# Substitutions in a minibinder against an Actinospica universal stress protein

## Starting design

The starting design is a 70-residue minibinder that lays its first strand alongside a strand of its target, a universal stress protein from Actinospica. All structures and binding effects here are computed, not measured.

Target sequence: MMPTSIGRVIVGVDGSPGSLHALRRAVEFSRAWRAPLYPVLAWTPPGGESTARLRPVPELERDWWQSAEHRLNAAFEEGLGAVPIDIDCEPQVVRGPAGAALVDVADQPDDLIVVGSGRHGVFHRLTHCHVAGYCIAHADCSVFVVPPPPLAGTPRHLRHRKRLAA

Starting binder sequence: MPDFDIIIKLKKSQANMLLALPDRAVAETLKEAVERAESDGMIIARIDEEKGEITLFDEDGNILDKRPIR

A model of the two together, with the target as the first chain:
Amino acid sequence: MMPTSIGRVIVGVDGSPGSLHALRRAVEFSRAWRAPLYPVLAWTPPGGESTARLRPVPELERDWWQSAEHRLNAAFEEGLGAVPIDIDCEPQVVRGPAGAALVDVADQPDDLIVVGSGRHGVFHRLTHCHVAGYCIAHADCSVFVVPPPPLAGTPRHLRHRKRLAA
Amino acid sequence: MPDFDIIIKLKKSQANMLLALPDRAVAETLKEAVERAESDGMIIARIDEEKGEITLFDEDGNILDKRPIR
Repeated sequence: MMPTSIGRVIVGVDGSPGSLHALRRAVEFSRAWRAPLYPVLAWTPPGGESTARLRPVPELERDWWQSAEHRLNAAFEEGLGAVPIDIDCEPQVVRGPAGAALVDVADQPDDLIVVGSGRHGVFHRLTHCHVAGYCIAHADCSVFVVPPPPLAGTPRHLRHRKRLAA
Repeated sequence: MPDFDIIIKLKKSQANMLLALPDRAVAETLKEAVERAESDGMIIARIDEEKGEITLFDEDGNILDKRPIR
């Protein structure tokens, strides 16, 4: 039996189409290496961490936590339909910026971080720069940045032909 | 600037993980390039599907290799 080069697959999930695509890719990696899957949804207080620390309101924090859990469950349903029964899956909800949360969870050298990229609009690029860029810069383990799915109405054939024509 | 389709950060010792990529040509091209690269640290591989090429960088951003996908 060949030893695996990947011990755990840690994937960033925020419910966006890009993160759902990353989740599906992470499942494929988890199967290929028979490595447990750690989906991570990170959240921060909507008004900012500084304000939340100055005026902590436990009921609000509970609501934010519950919202994060609902988003993670919804992402599983939308991205996968069902949790695959052939892999160990340990979903996690973490408070903090997503890039830092992923790097903190991925604390083993044979970990693989899987994150989506943002190719849609300026907002998606800013999201990509924050999370994927942070992971590339700070992770001591492998990082795989998954491209977003093709734009709606853009046939895969046309993208493939553009690549070949170049 | 063209968007890269895939970005992968890895060590040379982890090149076998690239065989799990669905596109065999990309997987084999990247694995060969990573194994040949002159780097003691992590390698950052970028795949430009529009141009059909890969680029390898070191952690400082220096280009280690650039080649077409075969």

Binder Ile7 and Lys9 pair with target Val145 and Val143 through backbone hydrogen bonds, and Lys9 also bonds to the backbone of target Ile136 and Ala139. Binder Ile6, Ile8 and Leu21 gather around target Phe144, while binder Ile44 rests on target Ile136. The binder's first helix brings Met17 and Ala20 against target Trp33, and binder Gln14 hydrogen-bonds to target Ser142.

Each mutant is built on and compared with the reference, the best design so far.

## I6Y/I7E/E49L

Mutant I6Y/I7E/E49L is predicted to behave much like the starting design, which remains the reference. On the binder strand, Tyr6 still meets target Phe144 and Pro147, and Glu7 keeps the contacts of the isoleucine it replaces. The pose shifts and binder loop residue Leu49 reaches target His157, without net benefit.

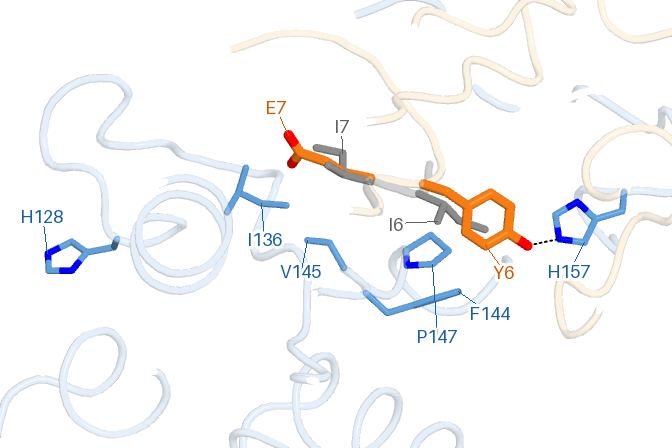
Close-up of I6Y and I7E near target Ile136, Phe144, Val145 and Pro147, with old side chains gray, new ones orange and target residues blue. The close-ups each come from a single predicted structure, whose polar contacts are dashed; the text counts only contacts that most of the models share.

## E49L

The E49L mutant is expected to associate about as readily as the reference and is not kept. Although the pose moves, neither glutamate nor leucine makes a lasting target contact from this binder loop.

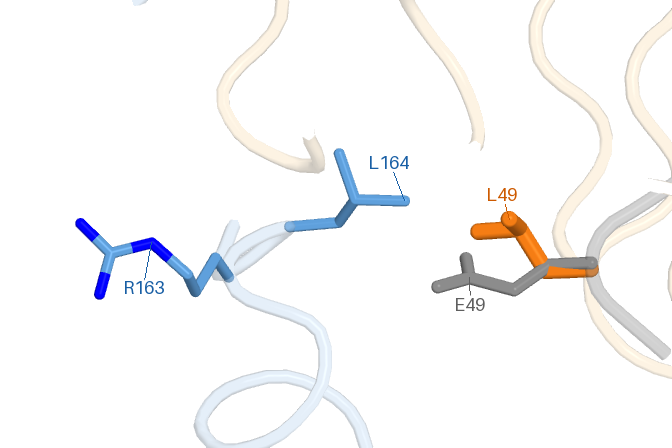
E49L with target Arg163 and Leu164.

## K9L

After K9L, the binder is predicted to hold the target far more loosely, so the reference stands. The mutant cannot be placed reliably. Binder Lys9 bonds to the backbone of target Ile136 and Ala139 at the end of a helix, where exposed carbonyls typically welcome a positive charge. Leucine has no such group, which probably explains the loss.

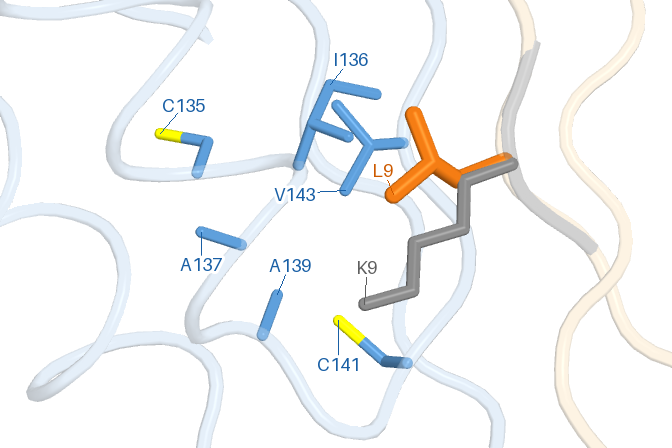
K9L overlaid on the reference pose, near target Ile136, Ala139 and Val143.

## I6Y/K11P/R67E

Against the reference, I6Y/K11P/R67E is predicted to make a far better binder, and it becomes the new reference. Binder Tyr6 adds target Val146 to its contacts with Phe144 and Pro147. Binder loop position 11, previously free, now sets a proline against target Met2, and in the shifted pose binder Ser13 engages target Met2, Pro3 and Thr4. Binder position 67 has no stable contact before or after. Proline may steady the loop, but no substitution is tested alone.

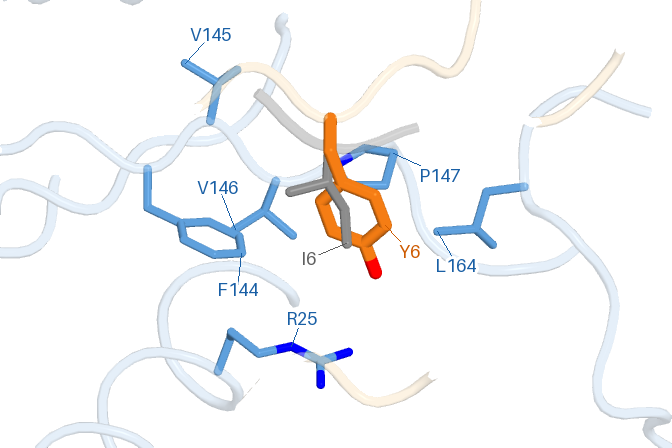
I6Y with target Phe144, Val146 and Pro147.

## Q14G

Computed binding after Q14G is weaker, and the substitution is dropped. In the binder loop, Gln14 lies against target Pro3 and Thr4 and hydrogen-bonds to target Ser142 and the Ser5 backbone. Glycine only grazes Pro3, and binder Ser13 loses target Thr4. The glutamine appears to bridge the target's N-terminal segment and its strand.

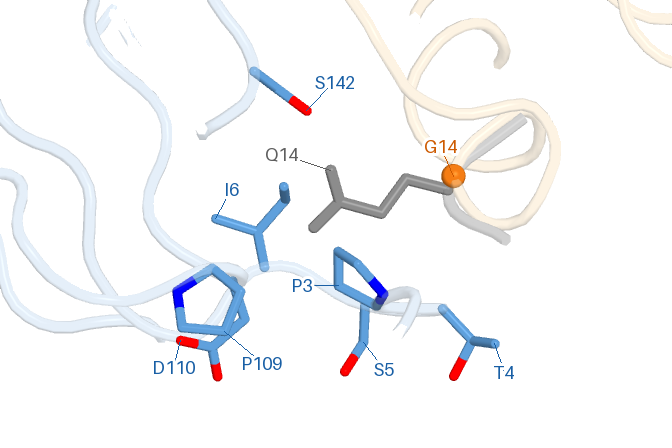
Q14G with target Pro3, Thr4, Ser5 and Ser142.

## D3Y/K9Y/L10T

With D3Y/K9Y/L10T in place, predicted engagement of the target is far worse, and the reference is unchanged. No dependable pose emerges. In the reference, binder loop residue Asp3 contacts target His120, and binder strand residue Leu10 brushes target Ser142. Losing the Lys9 side chain is a plausible cause, given K9L, though the other substitutions may contribute.

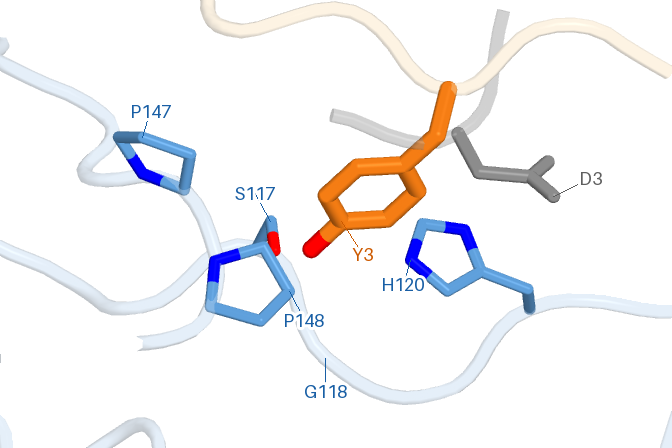
D3Y overlaid on the reference pose, near target Ser117, His120 and Pro147.

## P22L

Mutant P22L behaves as an improved binder in the prediction and becomes the reference. In the loop after the binder's first helix, Pro22 touches target Arg25, whereas Leu22 joins the cluster on target Phe144. As the pose adjusts, binder Leu21 gains target Phe29 and Trp33, while binder Met17 loses target Leu112 and binder Ala20 loses Phe29. Fuller hydrophobic cover of Phe144 probably helps outweigh these losses.

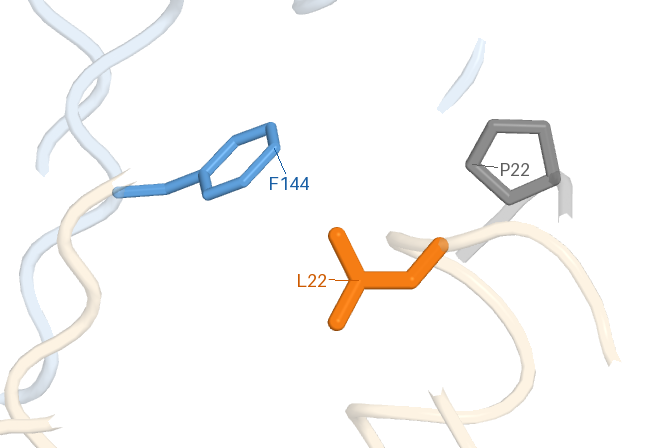
P22L beside target Phe144, with the earlier binder overlaid on the mutant's pose.

## I7E

The I7E mutant is modelled as associating about as readily as the reference and is not adopted. Despite a shifted pose, binder Glu7 still lies against target Ile136 and Val145 and pairs with the Val145 backbone. Strand pairing uses main-chain atoms, and glutamate's methylene groups may supply enough of the packing.

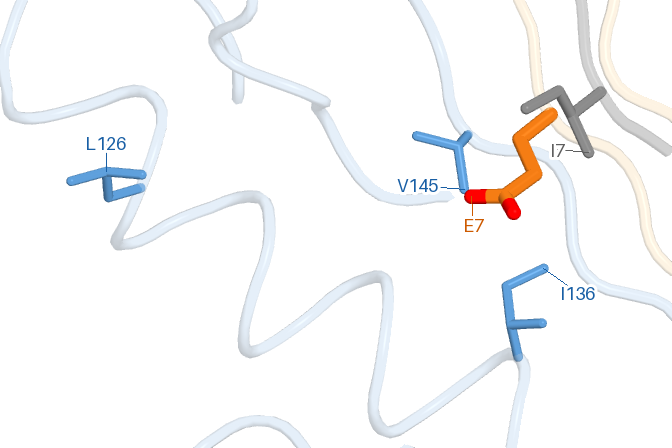
I7E with target Leu126, Ile136 and Val145.

## M17W/A20V/E50I

After M17W/A20V/E50I, the binder is expected to grip the target more loosely, and the set is discarded. On the binder helix, Trp17 keeps target Trp33 but trades target Ile6 for Thr4 and Ser5, with a hydrogen bond to the Thr4 backbone. Binder Val20, like the alanine, finds no stable partner, and binder Ile50 gives up faint loop contacts with target His160, Lys162 and Arg163. A rigid indole may fit less well than flexible methionine, but the effects cannot be separated.

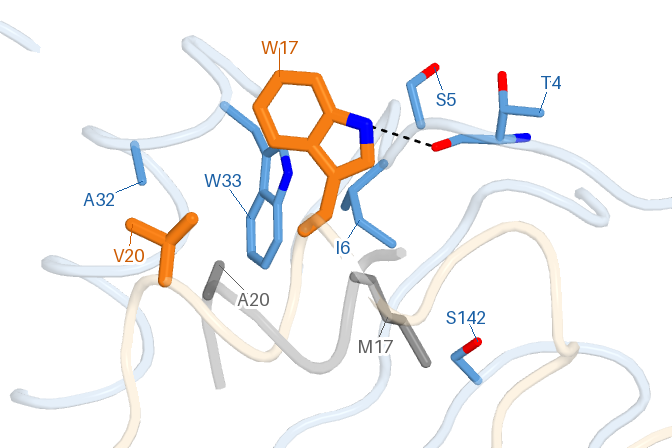
M17W and A20V with target Thr4, Ile6, Ala32 and Trp33.

## Y6N/P11Q/I44V

Y6N/P11Q/I44V is predicted to leave a poorer binder than the reference, which stays. Binder Asn6 keeps target Pro147 but loses Phe144, binder Gln11 makes only glancing contacts, as the proline does, and binder Val44 still meets target Ile136. In the altered pose, binder Phe4 leaves target Pro147 and Pro148, while binder Asp5 gains target Ser117. Uncovering Phe144 is one possible cause among these changes.

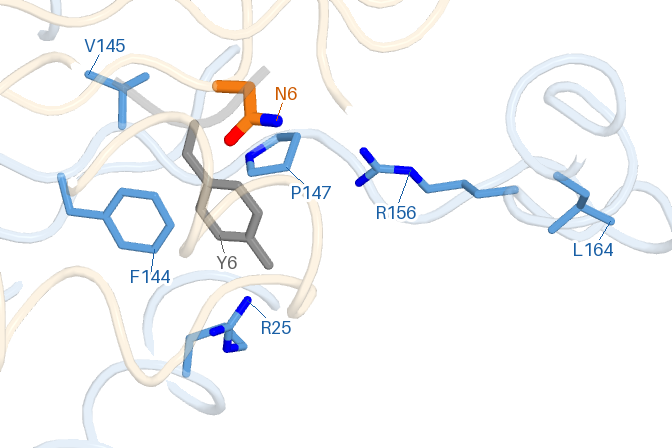
Y6N with target Arg25, Phe144 and Pro147.

## K9L on the current reference

Predicted binding after K9L is again far weaker, and lysine stays. As before, no reliable pose is found. The substitutions gained since the start apparently cannot compensate for losing the bonds from binder Lys9 to the target helix end.

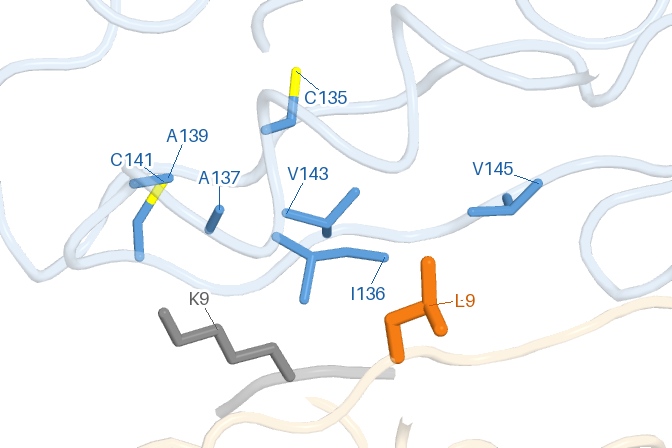
K9L with target Ile136, Ala139, Cys141 and Val143.

## D5S/Y6V/I7E

With D5S/Y6V/I7E in the binder strand, the target is predicted to be engaged about as well as by the reference, which is retained. The pose shifts, but binder position 5 remains peripheral and Glu7 preserves the strand pairing. Binder Val6 contacts both target Phe144 and Pro147, suggesting that nonpolar surface can serve here without an aromatic ring.

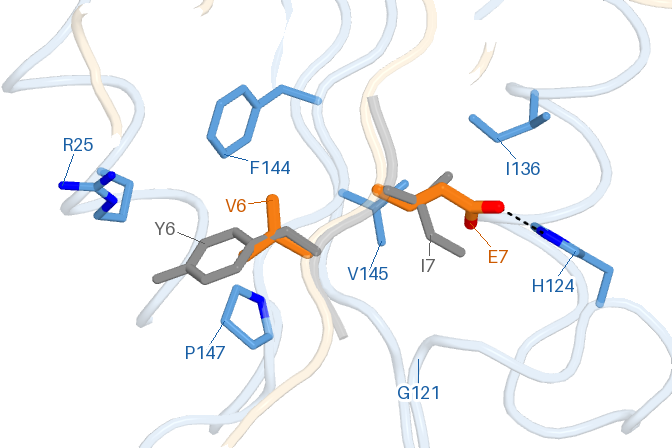
Y6V and I7E with target Ile136, Phe144, Val145 and Pro147.

## I7E/A20M/E49L

Mutant I7E/A20M/E49L is computed to be an improved binder, and all three substitutions enter the reference. Where binder Ala20 has no lasting contact, Met20 reaches target Phe29, Ala32 and Trp33, a nonpolar helical surface suited to a long, flexible side chain. Binder Glu7 keeps the strand contacts, and binder Leu49 skims target His160. With the change in pose, binder Met17 regains target Leu112, and binder Phe4 loses target Pro147 and Pro148. I7E and E49L each make little difference alone in earlier mutants, which points toward A20M without isolating it.

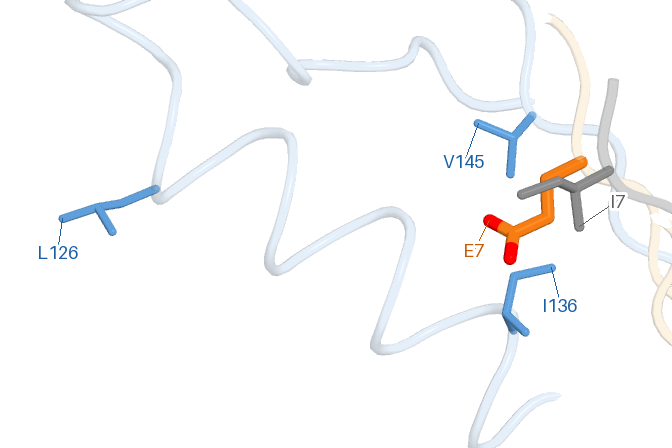
I7E beside target Leu126, Ile136 and Val145.

## M1L

The M1L mutant is predicted to associate about as readily as the reference and is not carried forward. Binder Met1 only grazes target Arg119, and leucine makes no persistent contact, so this terminal side chain seems to contribute little.

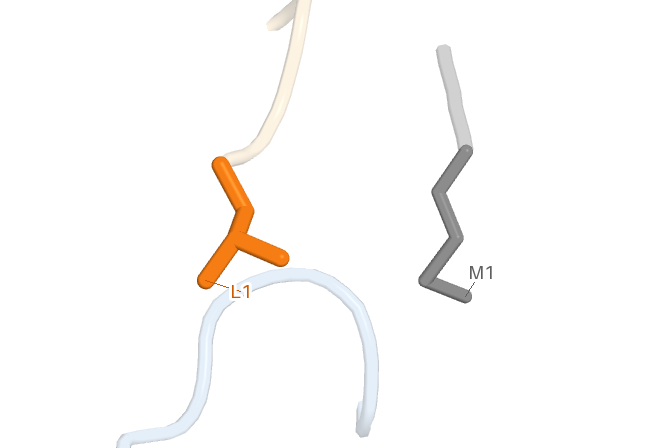
M1L with the earlier binder overlaid on the mutant's pose and no target residue close enough to draw.

## M1F/K9Q/L22V

After M1F/K9Q/L22V, the modelled hold on the target is far looser, and the reference stands. The pose moves, and binder Phe1 finds target Cys129. Binder Gln9 keeps the strand pairing but bonds to the backbone of target Cys141 instead of Ile136 and Ala139. The shorter binder Val22 no longer reaches target Phe144. Both losses fit earlier results, though their shares are unknown.

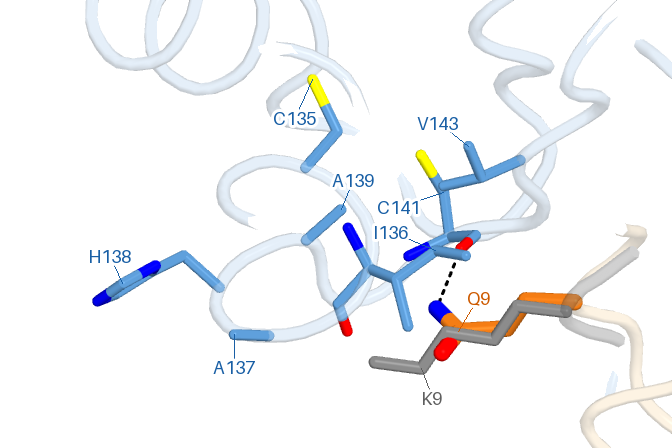
K9Q with target Ile136, Ala139, Cys141 and Val143.

## I44Y

Against the reference, I44Y is predicted to give a far poorer binder and is not kept. On the binder's second strand, Tyr44 retains target Ile136 and adds Phe123. The pose shifts, giving binder Pro11 and Met17 new contacts, but binder Glu7 loses target Ile136, binder Gln14 loses its bond to target Ser142, and Met17 leaves target Leu112. The bulky ring probably displaces the binder from a better fit.

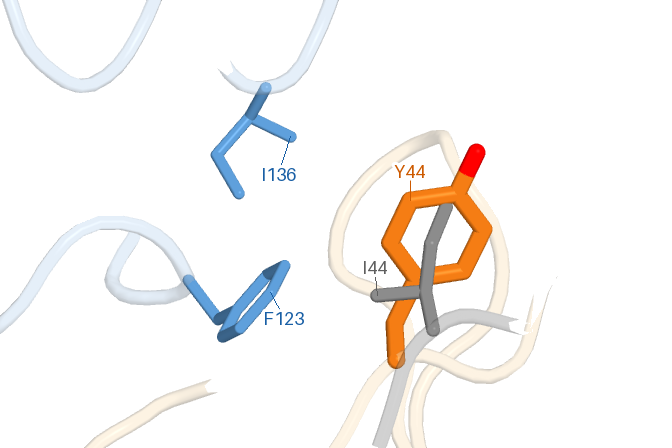
I44Y with target Phe123 and Ile136.

## Y6W/I8L/Q14F

Binding after Y6W/I8L/Q14F is predicted to be far weaker, and the set is dropped. Binder Trp6 leaves target Phe144 for Arg25, Phe29 and Val146 while keeping Pro147, and binder Leu8 stays on Phe144. Binder Phe14 spreads over target Pro3 to Ile6 and Ser142 but lacks glutamine's hydrogen bonds. In the shifted pose, binder Met17 loses target Ile6, Leu112 and Ser142. Added bulk and lost polar bonds may both be responsible.

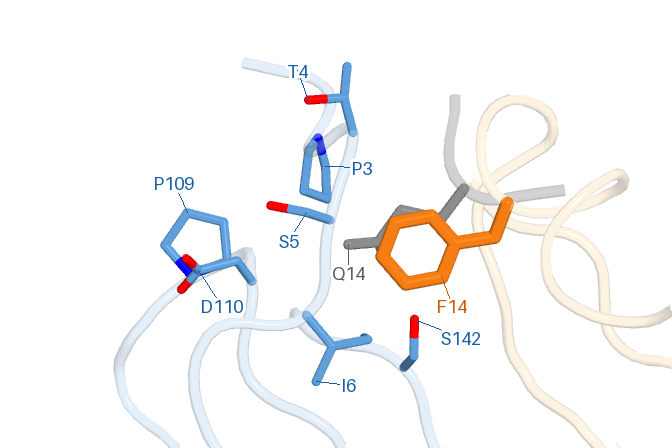
Q14F with target Thr4, Ser5, Ile6 and Ser142.

## Overall best design

The best design carries I6Y/I7E/K11P/A20M/P22L/E49L/R67E and is predicted to bind far better than the start. Its confidently modelled interface also includes salt bridges from binder Asp5 and Asp23 to target Arg119 and Arg163, respectively.

Final binder sequence: MPDFDYEIKLPKSQANMLLMLLDRAVAETLKEAVERAESDGMIIARIDLEKGEITLFDEDGNILDKEPIR

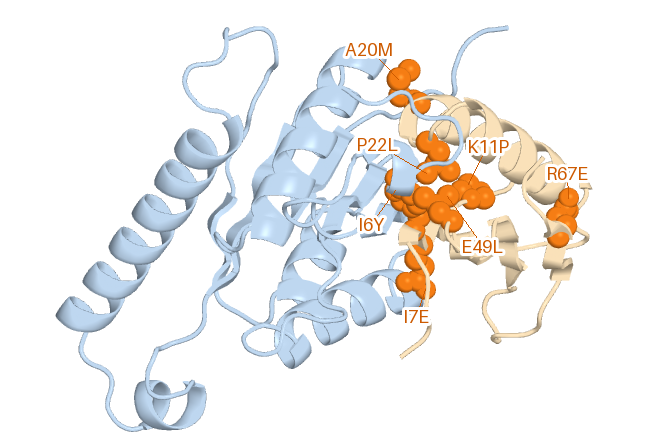
The whole final complex, with the target pale blue, the binder pale orange and side chains that differ from the start as orange spheres.

## What this target wants from a binder

The predictions favor a binder strand paired with target Val143 and Val145, supported by two polar side chains: binder Lys9 at the target helix end, and binder Gln14 between target Ser5 and Ser142.

They also favor hydrophobic cover of target Phe144 by binder Ile8, Leu21, Leu22 and a tyrosine, isoleucine or valine at position 6. Flexible methionines at binder positions 17 and 20 appear to suit the surface around target Trp33, although that evidence, like the case for binder Pro11, comes from combined substitutions. Binder position 44 favors isoleucine over tyrosine against target Ile136, while binder positions 1, 7 and 49 tolerate the single substitutions tried.

The predictions argue against replacing binder Lys9 or Gln14, shortening Leu22, or putting a small polar residue at position 6. Large rings also call for caution at binder positions 14, 17 and 44, where mutants carrying them gain contacts yet lose predicted binding strength.